# Reading a nanobody interface with a TonB C-terminal domain protein

The target was a TonB C-terminal domain-containing protein from a Flavobacteriales bacterium, and the binder was a 124-residue nanobody.

Target sequence: MNKLIITLFLIVPLVGLSQSSEELKFDELFTQLDTMPTYVDGEEALLQFFNENSSMKFIKKKKYGSLVSINFIVSKEGKVYEPKVLVSTTKEKGEEVKRLILLTHWEPGIRKGKKVNVSHNLVVNVE

Starting nanobody: QVQLVESGGGLVQPGGSLRLSCAASGFTSRVLFMGWFRQDPGKEREFVAALSESGDITAYADSVKGRFTISRDNAKNTLYLQMNNPKPEDTAVYYCARFVQRRVGGSPRVYDYWGQGTQVTVSS

Co-folded model of the target and the binder:
């Protein structure tokens, strides 16, 4: 009897990617915040960065279209970790956004007046 | 505990229609996206369609746009794929998926969950 292939994503602790010992442990990631992480100068600046650093064309999120949805951690220092493509209309577009997001630096999320590590979701359209 | 169960696959004639269903149970965490993917033997799994949890965002692969429609029934916790005018190249095992944010080991992370798959065969 043929078994259905089940893809298990084994969660391997992120060891050796250097966050300082003073950083909040990843077990304190937040998704309910007073202020969400933002890219400096906003979404238009982020799209401009993507377009300047890729042969692909990135446009504002649309209800329909060719999209990439990506989750990543924004640390309290504004650095990006653990990018994971959730949905991408093609594999190539997902890999490109994953590459690009690792080149970005963000204003961190705020909770109760403090910078915190945040699991953040981004959707962009790729023409 | 969590489960996705596809149904509705089978043999369909070109130009006909077929509706796939994906019943979800046991999900208590935040769903970010739900979608349909497909896989031919010997090929990589490919994207077909996705819907954001809010319903504000919908995406289709170019090969199915205008022919397939993704939708859901929140009361039944069920995701659908309406396949109109299927072509022989749409023959594949179809999988539904959910991308879910949940806390494991103290941190919220995103996990993907997949159903067992349902075969769709479009006669040539």

The site centred on target strands carrying Leu67, Lys84, Leu86, Val87 and Val123, flanked by loops around Leu29 and Lys63. Numbering runs sequentially along each chain, not by an antibody scheme.

All structures and binding outcomes here were computed, not measured. Each round changed the template, meaning the best nanobody so far.

## Round 1: P108R and Y111M

For the variant with P108R and Y111M, the predicted verdict was a severely impaired binder. In CDR3, Pro108 had rested against target Leu29 and Thr31, while Tyr111 only grazed target Lys84. The variant could not be placed reliably. Losing a rigid proline or an aromatic ring might have unsettled the loop, but their effects could not be separated.

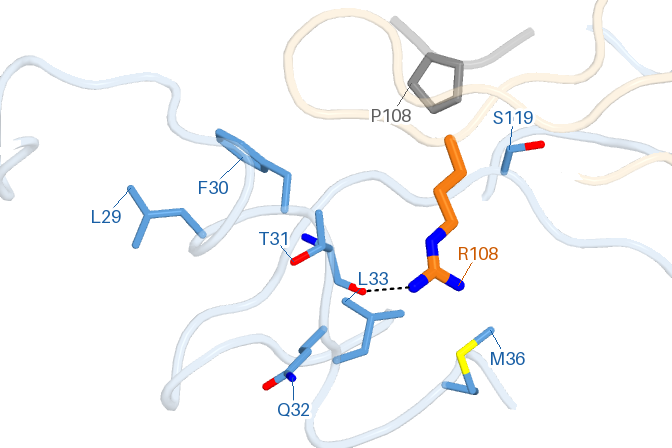
P108R beside target Leu29, Thr31 and Ser119, with the old side chain gray, the new one orange and target residues blue. Only one of the repeated predictions is pictured each time, with dashes for its possible hydrogen bonds; the text follows the consensus of the predictions, so the two can differ.

## Round 2: I57V and G106A

When we introduced I57V and G106A, we saw looser predicted binding. Ile57 in CDR2 had contacted target Lys61 and Val123, and Gly106 in CDR3 had brushed target Asp27 and Glu28. No dependable binding geometry emerged. Valine's shorter reach or the loss of glycine's flexibility could have been responsible.

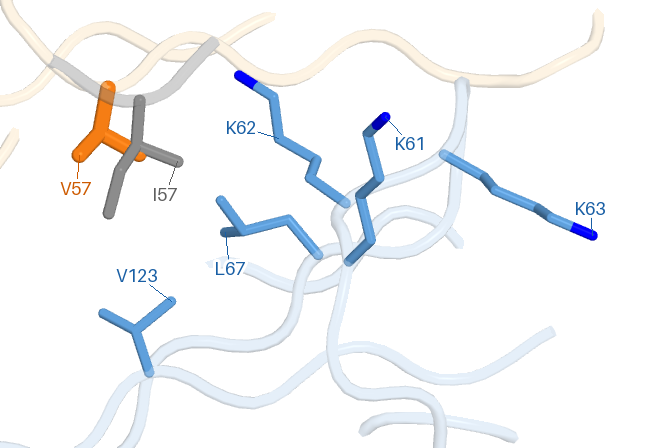
I57V near target Lys61, Leu67 and Val123.

## Round 3: D56E

With D56E on the binder, predicted binding was essentially flat, and the template stayed unchanged. Both acids at this CDR2 position made only marginal contact with target Lys63, so an extra methylene apparently mattered little.

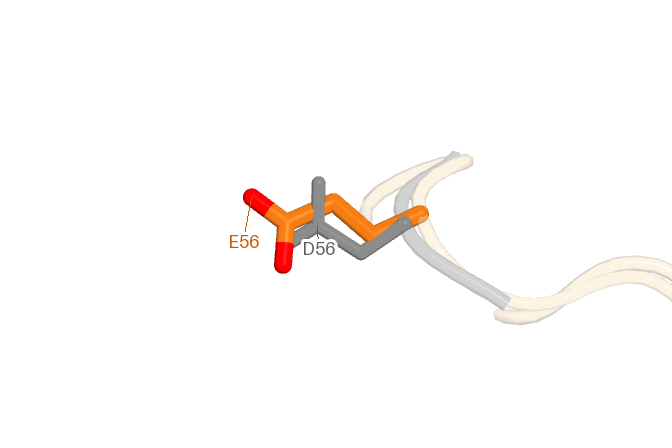
D56E, with no target residue close enough to be drawn.

## Round 4: D112N

If D112N were made, the modelling suggested, binding would be compromised. Asp112 in CDR3 had formed a salt bridge with target Lys84, and the variant's placement was uncertain. Asparagine is similar in size but neutral, so the negative charge probably mattered.

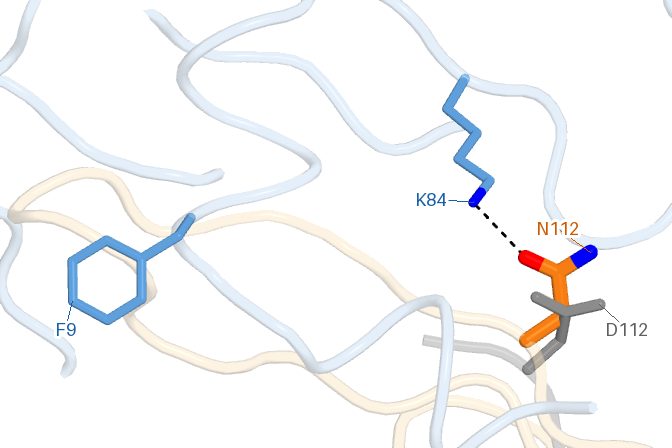
D112N with target Lys84 and Phe9.

## Round 5: F33L

The computed verdict on F33L was an impaired binder. Phe33 in CDR1 had covered target Ser69, Val87 and Val123, whereas leucine gave no trustworthy model of the complex. Hydrophobicity alone seemed insufficient: spanning these strands probably called for a broad, flat ring.

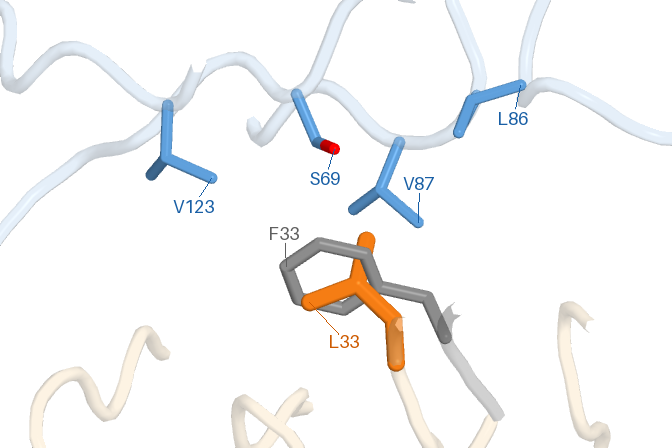
F33L near target Ser69, Val87 and Val123.

## Round 6: A59F and F99G

Introducing A59F and F99G gave much looser predicted binding. Ala59 in CDR2 had sat against target Leu67, and Phe99 in CDR3 against target Leu86 and Val87. The variant's position could not be established. Crowding at 59, a cavity at 99, or both could have explained the loss.

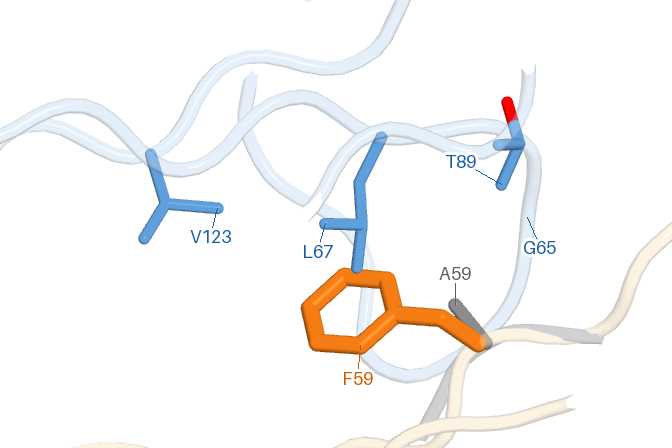
A59F near target Gly65, Leu67 and Thr89, with the variant laid onto the earlier design's pose.

## Round 7: T58I and S107A

With T58I and S107A, predicted binding went up, and both changes entered the template. Like threonine, Ile58 in CDR2 made a backbone-to-backbone hydrogen bond with target Lys63 and leaned on target Tyr64. In CDR3, Ser107 had hydrogen-bonded to the backbone of target Phe26 and Asp27 and touched Asp27 and Leu29. Ala107 gave up those bonds and nestled against Phe26 and Leu29.

Both changes removed a hydroxyl beside hydrophobic target residues, which may have made burial easier, but neither could be credited alone.

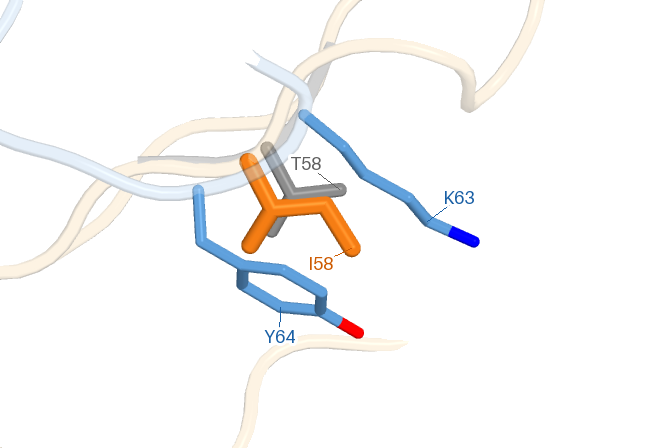
T58I beside target Lys63 and Tyr64.

## Round 8: A59K and G106I

Had A59K and G106I been made, binding would have been badly compromised, according to the prediction. Ala59 had contacted target Leu67, while Gly106 now skimmed target Glu28 and Leu29. No reliable complex was obtained. Lysine brought length and charge to a nonpolar contact, and isoleucine restricted a flexible loop position; either might have been costly.

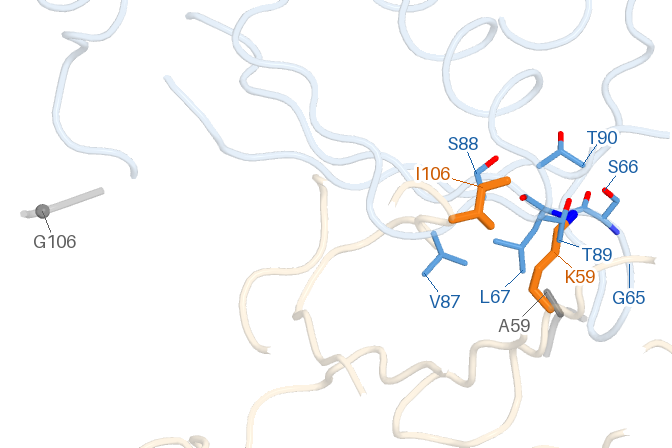
G106I and A59K, with target residues including Gly65, Leu67 and Thr89, and the variant laid onto the earlier design's pose.

## Round 9: I57F

For I57F, the predicted verdict was a greatly improved binder, which became the template. Ile57 had by now been touching only target Val123, whereas Phe57 reached both Val123 and Lys61. Neighbouring Ile58 also gained a backbone hydrogen bond with target Gly65. The ring plausibly filled the space between valine and lysine's hydrocarbon stem, helping CDR2 settle against the target loop.

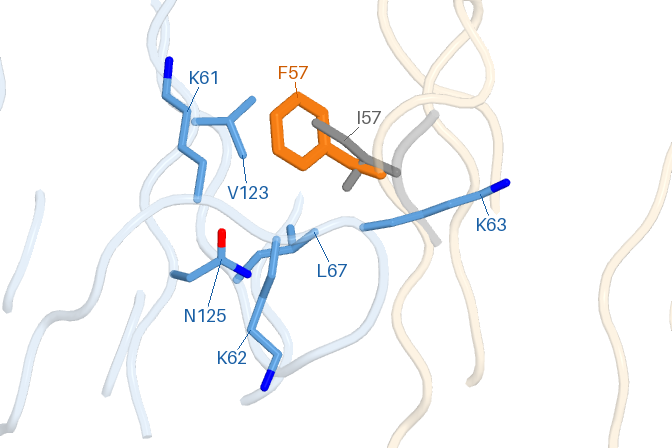
I57F among target Lys61, Leu67 and Val123.

## Round 10: F99L

When we introduced F99L, predicted binding became much looser. Phe99 had covered target Leu86 and Val87, but leucine reached only Leu86. Binder Ile58 gained contact with target Lys63, yet binder Leu32 lost Leu86, Phe33 lost Val123, and framework Glu44 lost its salt bridge to target Lys91. Such scattered losses suggested that the ring helped seat the whole nanobody.

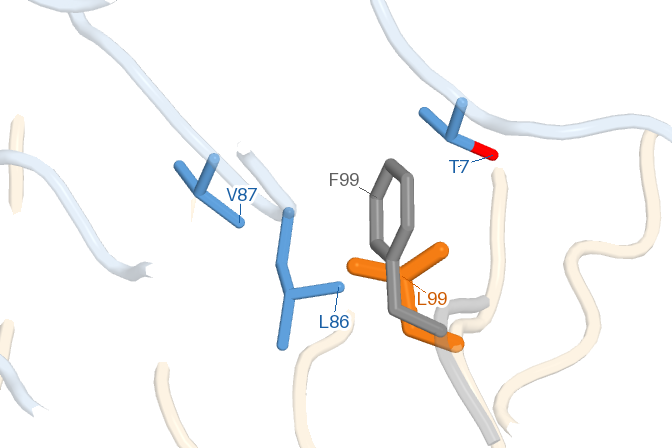
F99L near target Leu86 and Val87.

## Round 11: A50L

With A50L on the binder, predicted binding fell steeply. Ala50 in CDR2 had lain against target Val87, and the leucine variant had no convincing placement. Binder Phe33, Phe47 and Phe99 also gathered around that valine, so there was probably little room beyond a methyl group.

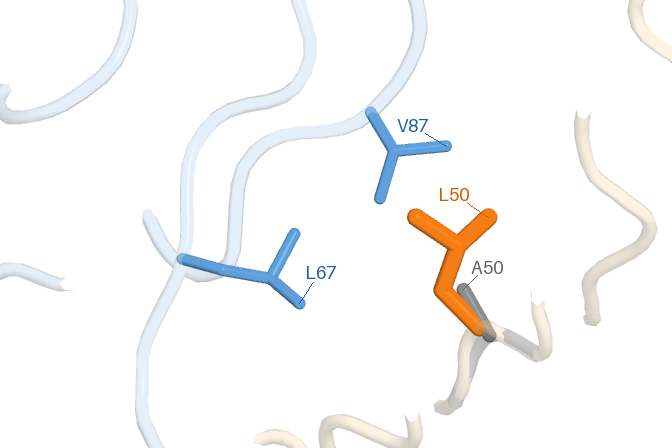
A50L near target Leu67 and Val87, with the variant laid onto the earlier design's pose.

## Round 12: R30Q and Y111G

If R30Q and Y111G were made, binding would be expected to suffer greatly. Arg30 in CDR1 had only grazed target Asn121, as Tyr111 had target Lys84, and the variant's binding mode was unresolved. These faint contacts did not explain the loss. Tyr111 might have supported CDR3's shape, but it was never changed alone.

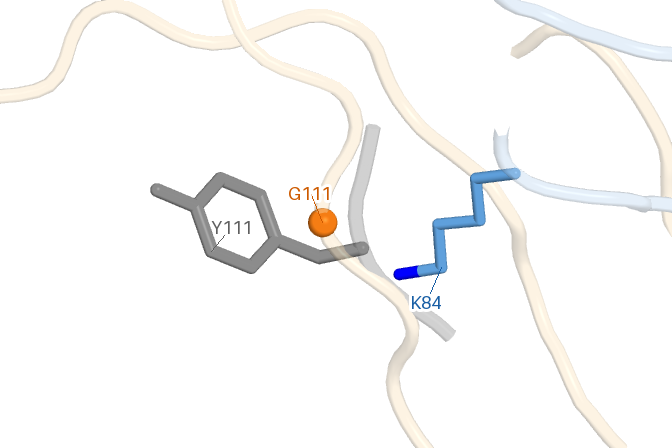
Y111G beside target Lys84.

## Round 13: V110Y

The modelled verdict on V110Y was a severely impaired binder. Val110 in CDR3 had contacted target Asn71 and Leu86, with its backbone hydrogen-bonded to target Lys84. Tyrosine kept the side-chain contacts and reached target Asn121, but the hydrogen bond disappeared and the nanobody shifted.

Binder Phe57 and Ile58 picked up target Leu67 and Lys63, respectively, while binder Leu32 lost Leu86 and Asn121, and Ala50 lost Val87. The larger ring seemed to have pushed the binder out of register.

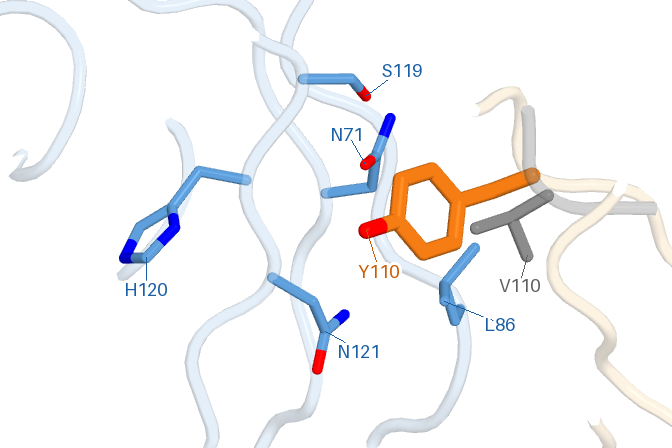
V110Y among target Asn71, Leu86 and Asn121.

## Round 14: F57M

Introducing F57M gave looser predicted binding. Methionine retained phenylalanine's contacts with target Lys61 and Val123 and added Leu67, so lost partners could not explain the result. A flexible chain may have filled this space less well than a rigid ring.

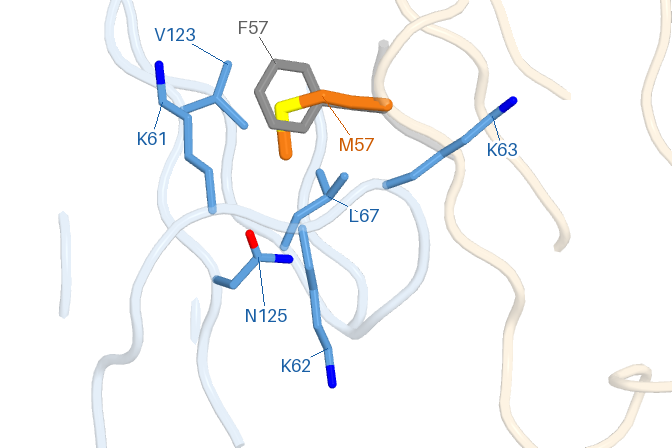
F57M among target Lys61, Leu67 and Val123.

## Round 15: P108D

With P108D on the binder, predicted binding rose, and the change was kept. In this template, Pro108 had simply rested on target Leu29. Asp108 lay against target Thr31 and hydrogen-bonded to both its side chain and backbone, while its own backbone bonded to the Leu29 backbone and to target Ser119. Nearby, binder Gln101 gained contact with Thr31, and binder Arg103 and Gly106 formed hydrogen bonds to the Leu29 backbone.

Replacing proline frees a backbone NH, and aspartate adds a short hydrogen-bond acceptor. Together these probably let CDR3 pair with the target loop. Arginine, tried only alongside Y111M, also offered that NH but had a long, positive side chain.

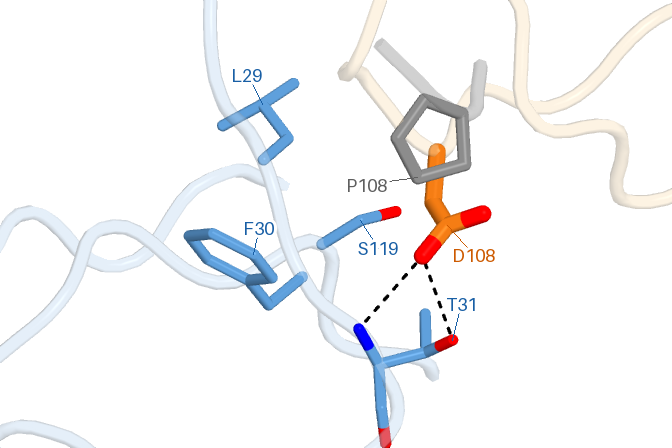
P108D beside target Leu29, Thr31 and Ser119.

## The resulting design

The best design carried I57F, T58I, S107A and P108D. Its interface was modelled with confidence, and its predicted binding was far better than the starting nanobody's.

Final sequence: QVQLVESGGGLVQPGGSLRLSCAASGFTSRVLFMGWFRQDPGKEREFVAALSESGDFIAYADSVKGRFTISRDNAKNTLYLQMNNPKPEDTAVYYCARFVQRRVGGADRVYDYWGQGTQVTVSS

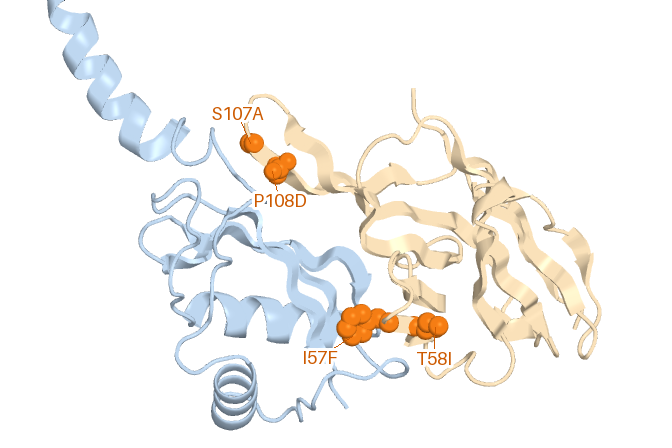
The whole final complex, with the target pale blue, the binder pale orange and side chains that differ from the start as orange spheres.

## What this target wanted from a binder

The predictions favored a closely fitted hydrophobic centre. Phenylalanines at binder positions 33, 57 and 99 covered target Leu67, Leu86, Val87 and Val123, and aliphatic replacements fared worse at each. Ala50 and Val110 were best kept compact.

Around that centre, the models favored Asp108 for hydrogen bonds with the target's Leu29 to Thr31 loop, and Asp112 for its charge opposite target Lys84. Nonpolar Ile58 and Ala107 were favored as a pair. The salt bridges from binder Glu44 and Arg109 to target Lys91 and Glu82 were present but untested.

The predictions argued against removing the central rings, adding bulk at 50 or 110, and neutralizing 112. Keeping Ala59, Gly106 and Tyr111 also looked prudent, although the evidence there came only from paired changes.